An antibody Fv against a charged loop of a bacterial peptidase

The site on this bacterial peptidase poses a problem of mixed chemistry. An exposed loop presents a lysine, an arginine and a glutamate in a row, then runs into a hydrophobic stretch beside strands bearing further charges. A binder has to cover the nonpolar surface while giving the charged groups something in exchange for the water they lose.

The target sequence is: MIVKIKHAGLRRFWETEQTKGLNPVWIEKFRRILFALDLAANPTDMDFPGFRLHALKRELAGFYAVDVSGNWRIIFRFEEGNTTDIDLIDYH

The starting Fv is: VH: QVQLQQSGSEMARPGASVKLPCKASGDTSKRLSIHWVKQRHGHGPEWIGNIIAYRDFRNYAEKFKNKVTLTVDRSSRTVYMHLSRLTSEDSAVYYCTRMRNVDMRDYWGQGTSLTVSS VL: DILMTQTPLSLPVSLGDQASISCRSSQNLLDSNGNNYLEWYLQRPGQSPKLLIYKASNRVSGVPDRFSGSGSGTDFTLKISRVEAEDLGIYYCFQYDKLPYTFGGGTKLEIK

Modelled complex:
């Protein structure tokens, strides 16, 4: 279950399907990732083709990422079998 | 230029608690992310855990999760490591570090020498 | 936890010698993108650790080119082509692939 989305645009999209503040090219990718995050209970549940799931290191140790496009990632962590702290970042 | 300022030495009795500061200066980023390392005299370093202050997230090695709590005062840009129920095994030098990332080199505090004795 | 084993524990040298330090991890540190999550640190006497090599083989800016890191997966080597006095201290390998992050036990580089 998704518990908390930090990114305001993604939170709005998840709760209301409004796309304000989001890149329109990525909307279907966001939908797929968010649906997967809502069902995921552990990191391996996010290991889908094209997501390129990986653990983040050092400054973001404890977080996971999936690819959106280019350097853009959706990051998240697990807490009590739920997904939380979901954010969209430019990770370089 | 980032600097991590730690206290030089701390003394405590067994059973007490201590709060070790790590003040980040020269860092204009709001992305404060600090790791802590324990080093007993004559031994290799041990990773304790990390705090990602701007995510309100803390992570601990299993060995330390019942000993250590990490907190932050964002206004002073100071991370604190709280050690509880001290024993002589807690006597060590404790480093805070900002590990290397794509934009910055690694920065280490000078270490705090904690001595726990009766 | 990933165990990091260094050899030798002590490496006595003369200035100008070549030095070679080995690090072995209990688990593979290579990801699917070809990154090895292995670092080398030097701790000089009375100082905090300082990063020399990241991702097994990349020198940090300002580290002399006499330092070279090599290896992949579980076996890693740090070489110093011509040891100088400033190179003396304790070298640690460090894995940051999986939490908890772990250090090797250290290799003391010292004058014989």
């Amino acid at each position: 279950m998704i518990v908390k989305i930090k990114h305001a645009g993604l939170r709005r999209f998840w709760e209301t399907e409004q796309t304000k503040g989001l890149n329109p090219v990525w909307i279907e990718k966001f939908r797929r990732i968010l649906f997967a995050l809502d069902l995921a209970a552990n990191p391996t549940d996010m290991d889908f083709p094209g997501f390129r799931l990986h653990a983040l290191k050092r400054e973001l140790a404890g977080f996971y990422a999936v690819d959106v496009s280019g350097n853009w990632r959706i990051i998240f962590r697990f807490e009590e079998g739920n997904t939380t702290d979901i954010d969209l970042i430019d990770y370089h | 230029q980032v600097q991590l300022q730690q206290s030089g030495s701390e003394m405590a009795r067994p059973g007490a608690s201590v709060k070790l500061p790590c003040k980040a200066s020269g860092d204009t980023s709001k992305r404060l992310s600090i790791h802590w390392v324990k080093q007993r005299h004559g031994h290799g370093p041990e990773w304790i855990g990390n705090i990602i202050a701007y995510r309100d997230f803390r992570n601990y090695a299993e060995k330390f999760k019942n000993k250590v709590t990490l907190t932050v005062d964002r206004s002073s840009r100071t991370v604190y490591m709280h050690l509880s129920r001290l024993t002589s095994e807690d006597s060590a030098v404790y480093y805070c570090t900002r590990m290397r990332n794509v934009d910055m080199r690694d920065y280490w505090g000078q270490g705090t020498s904690l001595t726990v004795s009766s | 936890d990933i165990l990091m084993t260094q050899t030798p524990l002590s490496l006595p040298v003369s200035l100008g010698d070549q030095a070679s330090i080995s690090c072995r991890s209990s688990q593979n540190l290579l990801d699917s993108n070809g990154n090895n999550y292995l670092e080398w640190y030097l701790q000089r006497p009375g100082q905090s650790p300082k990063l020399l090599i990241y991702k097994a083989s990349n020198r940090v800016s300002g580290v002399p080119d006499r330092f070279s890191g090599s290896g992949s997966g579980t076996d890693f080597t740090l070489k110093i082509s011509r040891v100088e006095a400033e190179d003396l201290g304790i070298y640690y390998c460090f894995q940051y692939d999986k939490l908890p992050y772990t250090f090797g036990g250290g290799t003391k580089l010292e004058i014989k």

Numbering is sequential along each chain. Binder residues are marked HC or LC for heavy or light chain, and the rest belong to the target. All structures and binding effects here come from computation, not measurement.

In the starting model, the light chain and HC CDR3 gather around target K57, R58 and E59, while HC CDR2 covers target L60 and F63 and reaches D87. Each variant is made from the best design so far and compared with it.

We begin with HC R55K. The arginine packs on target F63 and D87, forms a salt bridge with D87 and lies near the like charge of K6. The modeled complex suggests that the mutation loosens binding, so arginine stays. Lysine keeps the bridge and the F63 contact but no longer packs on D87. Charge alone seems insufficient here, and the broad guanidinium may cover the surface better.

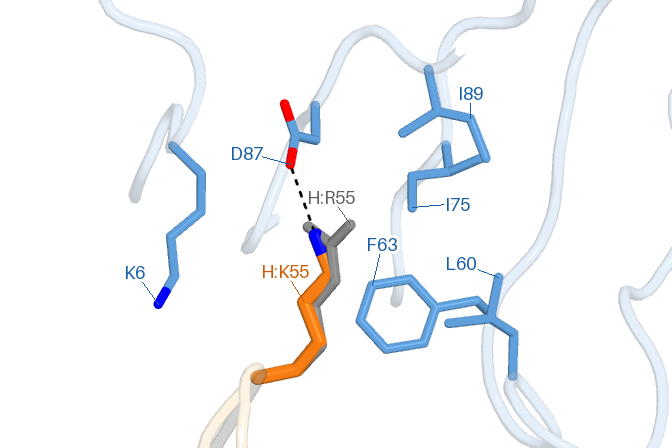
HC R55K near target K6, F63 and D87, with the old side chain gray, the new one orange and target residues blue. Here and below, any dashes link polar atoms that lie close in one sampled model; the discussion ignores those that don't recur across predictions.

HC I52L rearranges a side chain that packs on target L60 and F63. The variant is predicted to be a far worse binder and is dropped. It has no reliable pose from which to read contacts. Since the two residues are isomers, I suspect that the position of the branch matters for the fit.

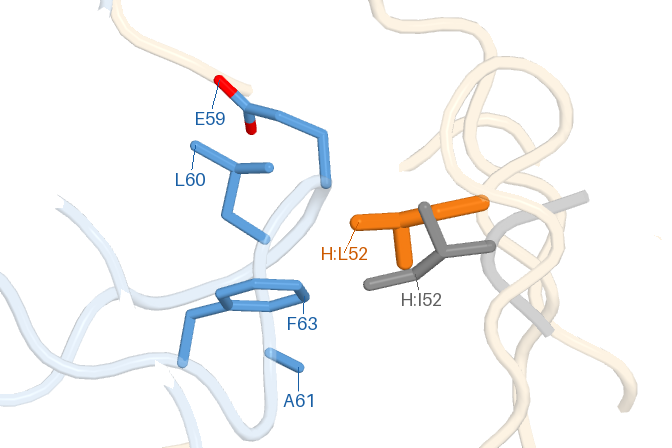
HC I52L beside target E59, L60, A61 and F63.

The next variant pairs HC Y54I with LC Y96F. HC Y54 hydrogen-bonds to target K6 through its backbone, and LC Y96 packs on target K57 and R58. Its computed binding falls far short of the best design so far, and neither mutation is kept. The complex is too uncertain to interpret, so the cost could lie with the lost HC ring, the lost LC hydroxyl or both.

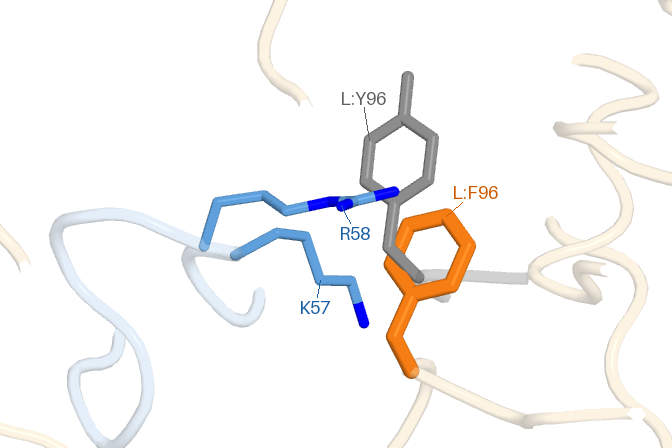
LC Y96F beside target K57 and R58.

LC Y37D and LC E39W together replace a tyrosine lying against target K57 and a glutamate that forms a salt bridge with target R58. Predicted affinity drops sharply, and the pair is discarded. No dependable pose emerges. Aspartate offers the lysine a countercharge but little packing surface, while tryptophan puts bulk where the arginine had an acid, and either could be responsible.

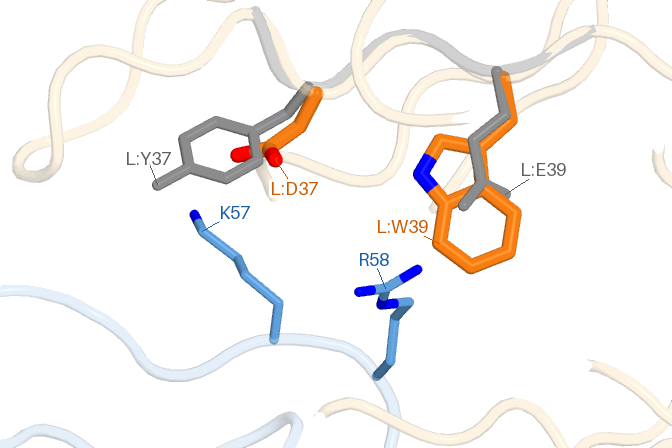
LC Y37D and LC E39W laid onto the earlier design's pose, with target K57 and R58.

LC D97N neutralizes an aspartate that holds target K57 by a salt bridge and a backbone hydrogen bond. This makes no appreciable difference to predicted binding, and aspartate is retained. Asparagine loses the bridge but preserves the backbone bond. The ion pair may be worth little more than it costs to desolvate.

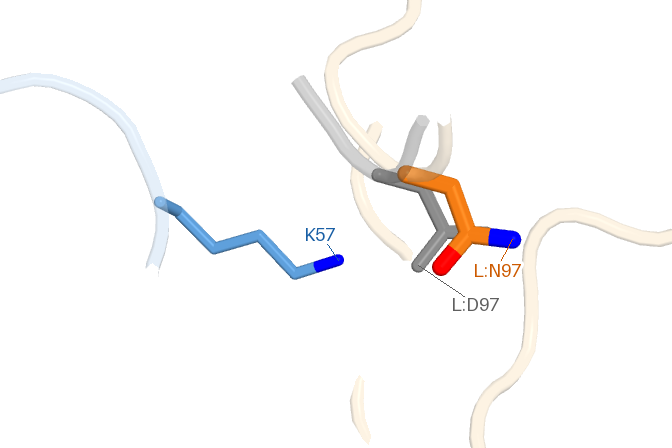
LC D97N beside target K57.

HC F57V comes with LC Y37K. The phenylalanine rests on target G62, F63 and R77, and the tyrosine on target K57. Modeling suggests that the pair loosens binding greatly, so both rings stay. The variant cannot be placed with confidence. Valine probably covers too little, and a lysine may repel K57, but their effects cannot be separated.

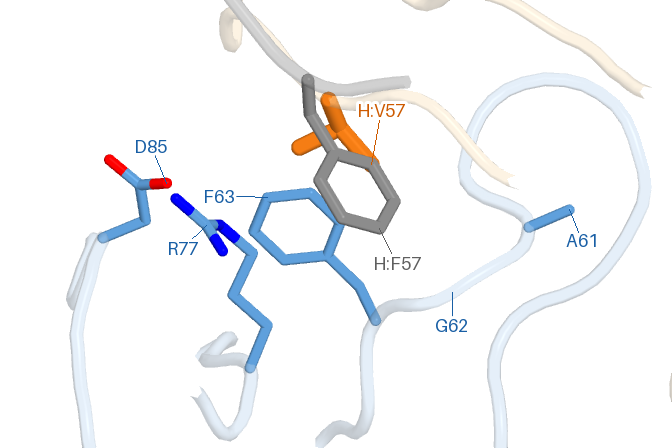
HC F57V laid onto the earlier design's pose, near target G62, F63 and R77.

LC Y96V, made alone, removes the ring that packs on target K57 and R58. The prediction is for a much poorer binder, and tyrosine remains. There is no trustworthy pose, but a short, branched valine is unlikely to replace the broad face that tyrosine offers those long basic side chains.

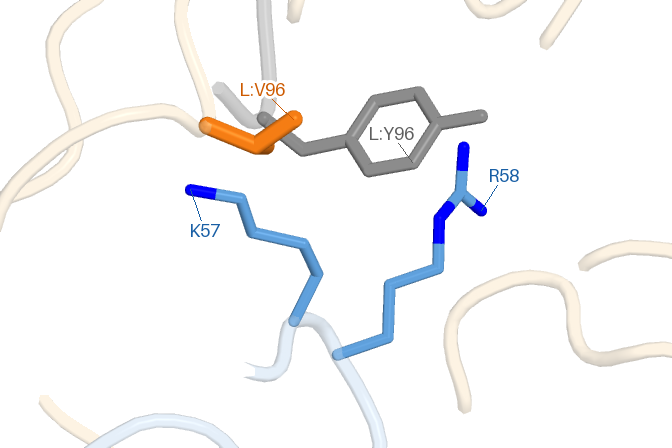
LC Y96V beside target K57 and R58.

In CDR3, HC N101I is combined with HC V102A. The asparagine packs on and hydrogen-bonds to target E59, and the valine touches target H92. In the calculations this variant underperforms the best design so far by a wide margin and is set aside. Its placement is unresolved, leaving open whether the lost polar group, the added branching or the smaller neighbor does the damage.

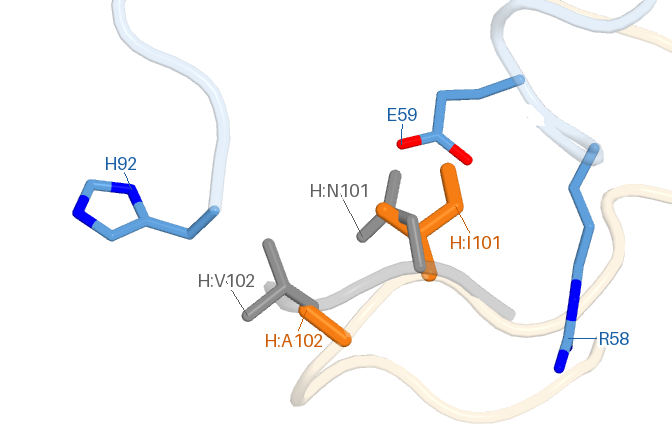
HC N101I and HC V102A near target R58, E59 and H92.

HC I52V trims one carbon from the isoleucine that sits on target L60 and F63. Modeled affinity moves steeply downward, so isoleucine stays. Again no convincing pose results. Valine keeps the branch but loses reach, whereas leucine keeps the volume but moves the branch, which suggests that this spot needs both.

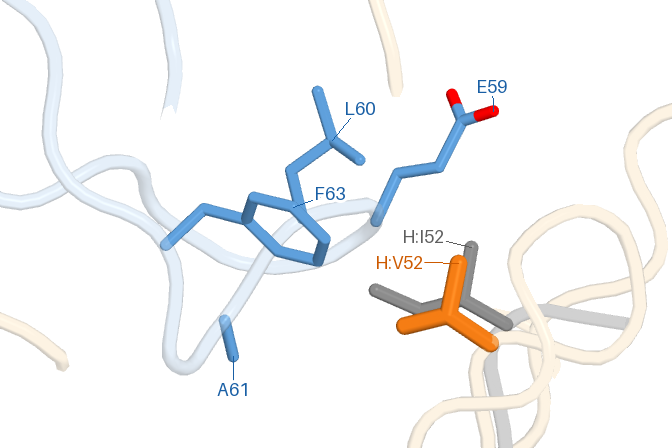
HC I52V beside target E59, L60, A61 and F63.

HC R100E reverses the charge of a residue whose backbone hydrogen-bonds to target R58 and whose side chain lies close to that same arginine. The mutation makes predicted binding stronger and is carried forward. The backbone bond survives, and HC Y54 picks up a hydrogen bond to target E59. The glutamate makes no salt bridge of its own, so relief of repulsion is the likeliest explanation.

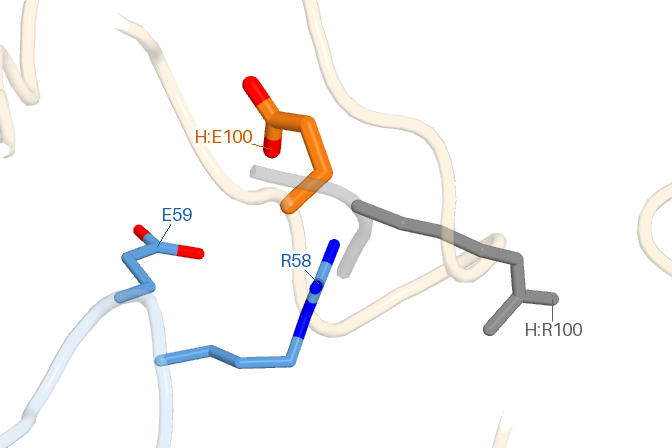
HC R100E near target R58 and E59.

On this background, HC R55Y replaces the arginine that packs on target F63 and pairs with target D87. The modeled complex points to much tighter binding, and this becomes the best design so far. Tyrosine hydrogen-bonds to D87 and packs across target K6, F63, I75, D85 and D87. HC Y54 trades its bond to target E59 for packing on K6, while HC R31 meets target L60 and HC N101 meets target Y91. The ring probably succeeds by covering more surface while still giving D87 a polar partner.

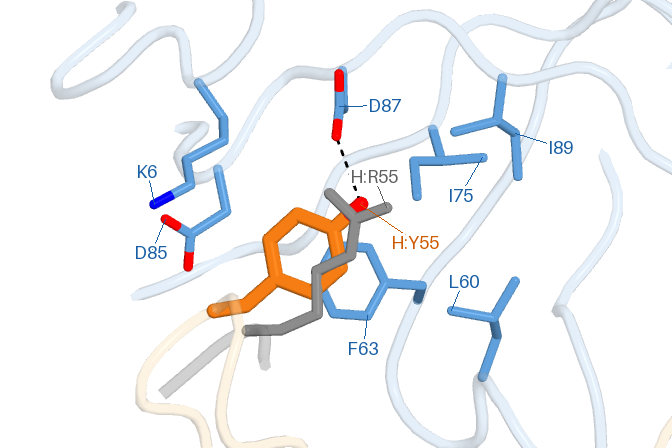
HC R55Y among target K6, F63, I75, D85 and D87.

HC R31F and HC R105K come next. HC R31 now forms a salt bridge with target E59 and packs on L60, whereas HC R105 only grazes target R58. The result is computed to be a better binder, and both mutations are kept. Phenylalanine packs on E59 and L60, the lysine remains marginal, and HC N50 loses its hydrogen bond to the target A61 backbone. Nonpolar packing by the ring is a plausible source of the gain, though neither mutation is tested alone.

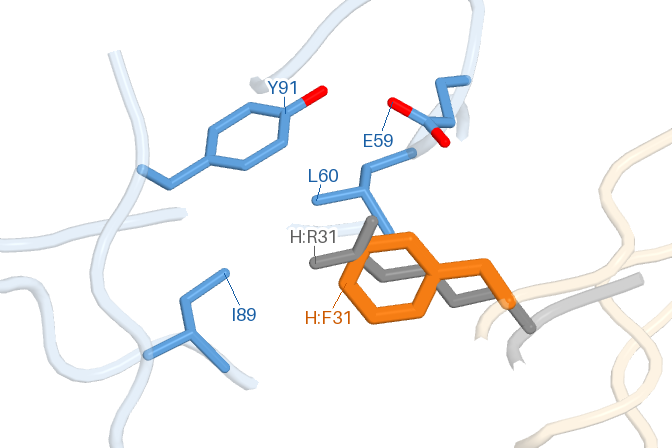
HC R31F near target E59, L60, I89 and Y91.

HC S33D is paired with HC N101L. The serine packs on target E59 and hydrogen-bonds to its backbone; the asparagine by now bonds to the target K57 backbone and to Y91, on which it also packs. Predicted binding lags far behind the best design so far, and the pair is rejected. Aspartate still packs on E59 but bonds to the L60 backbone instead, and leucine merely brushes target R58. HC M104 loses R58, while HC F31 gains target I89 and HC Y55 gains L60. An acid pressed against E59 may disturb the fit, although the leucine could contribute.

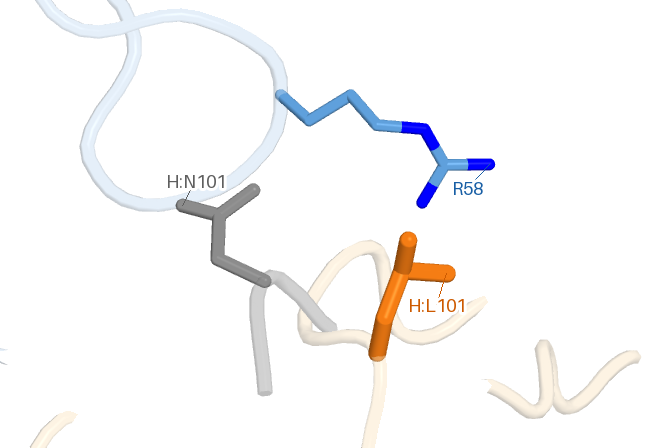
HC N101L near target R58, with the old binder laid onto the new pose.

LC N33T changes a residue that hydrogen-bonded to target R52 in the starting model but has no persistent contact at this stage. Computed affinity hardly moves, and asparagine stays. Threonine finds no lasting partner either, as expected at the fringe of an interface.

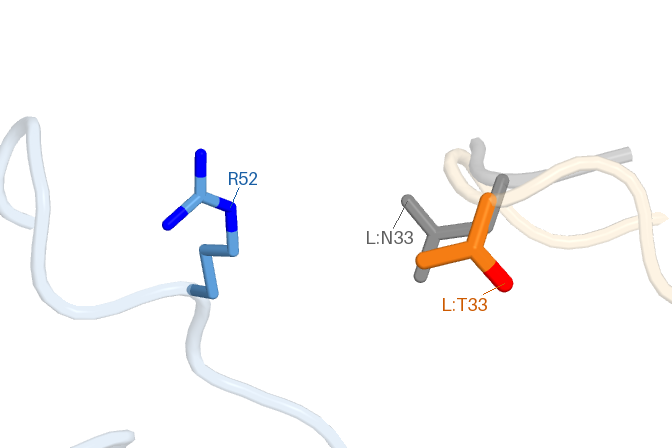
LC N33T with target R52.

HC F57Y with HC N101V alters the ring on target G62, F63 and R77, and the asparagine that engages target K57 and Y91. Together they leave predicted binding about the same and are not adopted. Tyrosine preserves the ring's contacts, while valine makes no stable ones. HC M99 loses its backbone bond to target E59, and HC E100 and HC D106 lose their links to target R58. The contacts do not explain why this costs so little, but asparagine at HC 101 appears dispensable, at least alongside this tyrosine.

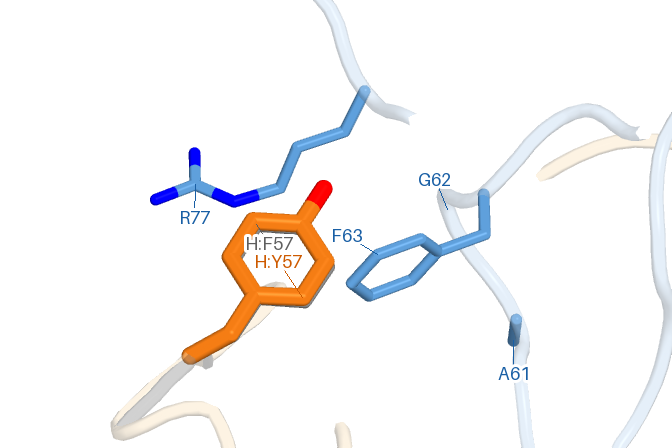
HC F57Y against target A61, G62, F63 and R77.

LC E39Y replaces only the glutamate that forms a salt bridge with target R58. The model suggests greatly loosened binding, so glutamate remains. Tyrosine has no consistent contact, HC S33 lets go of target E59, and HC H35 loses its bond to the R58 backbone. New contacts, from HC K30 to target D87, HC F31 to I89 and HC Y55 to L60, suggest a shifted pose. As may have happened with tryptophan, a bulky ring in place of the acid seems to unseat R58.

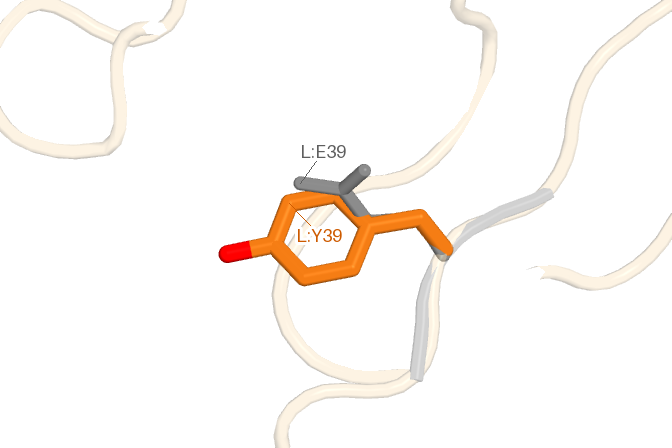
LC E39Y with the old binder laid onto the new pose and no target residue close enough to draw.

HC Y55R restores arginine where tyrosine spans target K6, F63, I75, D85 and D87. This is predicted to be a far worse binder, and tyrosine is kept. The D87 salt bridge returns, but packing shrinks to F63 and D87, and HC Y54 loses target K6. The reversal supports the idea that broad coverage matters more here than an ion pair.

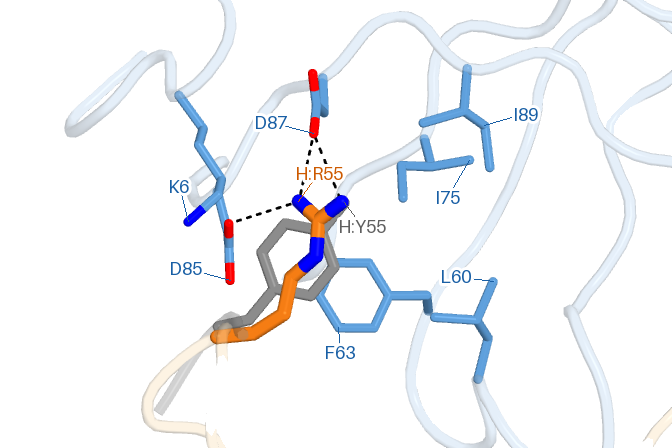
HC Y55R among target K6, F63, I75, D85 and D87.

The best design overall carries HC R31F, R55Y, R100E and R105K. It has a confidently modeled interface and is predicted to bind far better than the starting Fv.

Its sequence is: VH: QVQLQQSGSEMARPGASVKLPCKASGDTSKFLSIHWVKQRHGHGPEWIGNIIAYYDFRNYAEKFKNKVTLTVDRSSRTVYMHLSRLTSEDSAVYYCTRMENVDMKDYWGQGTSLTVSS VL: DILMTQTPLSLPVSLGDQASISCRSSQNLLDSNGNNYLEWYLQRPGQSPKLLIYKASNRVSGVPDRFSGSGSGTDFTLKISRVEAEDLGIYYCFQYDKLPYTFGGGTKLEIK

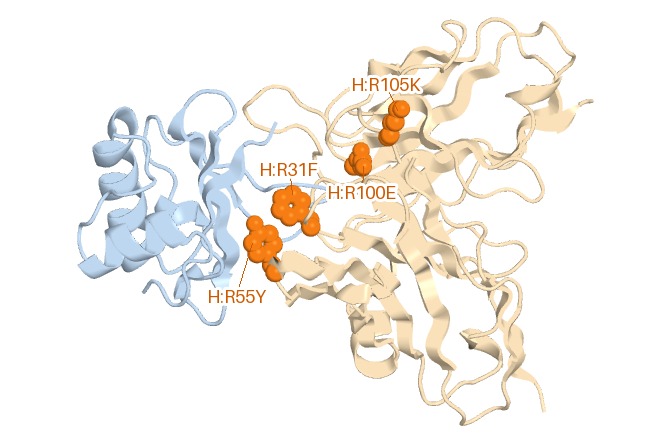
The whole final complex, with the target pale blue, the binder pale orange and side chains that differ from the start as orange spheres.

The predictions favor a binder that encloses target R58 with acids and packing surface. That means glutamate at LC 39, joined in the model by HC D106, tyrosine at LC 96 against K57 and R58, and glutamate rather than arginine at HC 100. Serine at HC 33 and histidine at HC 35 hold the loop's backbone, and LC Y37 flanks K57, though none is tested alone. The charge at LC 97 and the choice of asparagine or threonine at LC 33 seem to matter little.

Around target L60 and F63, the predictions favor close-fitting, uncharged side chains: isoleucine at HC 52 and, above all, tyrosine at HC 55, covering the strand surface while hydrogen-bonding to D87. Aromatic rings at HC 31 and HC 57 also look suitable, on the less direct evidence of paired mutations. The changes to avoid are shortening or reshaping HC I52, shrinking LC Y96, replacing LC E39 with a bulky ring, and putting a positive charge back at HC 55 or HC 100.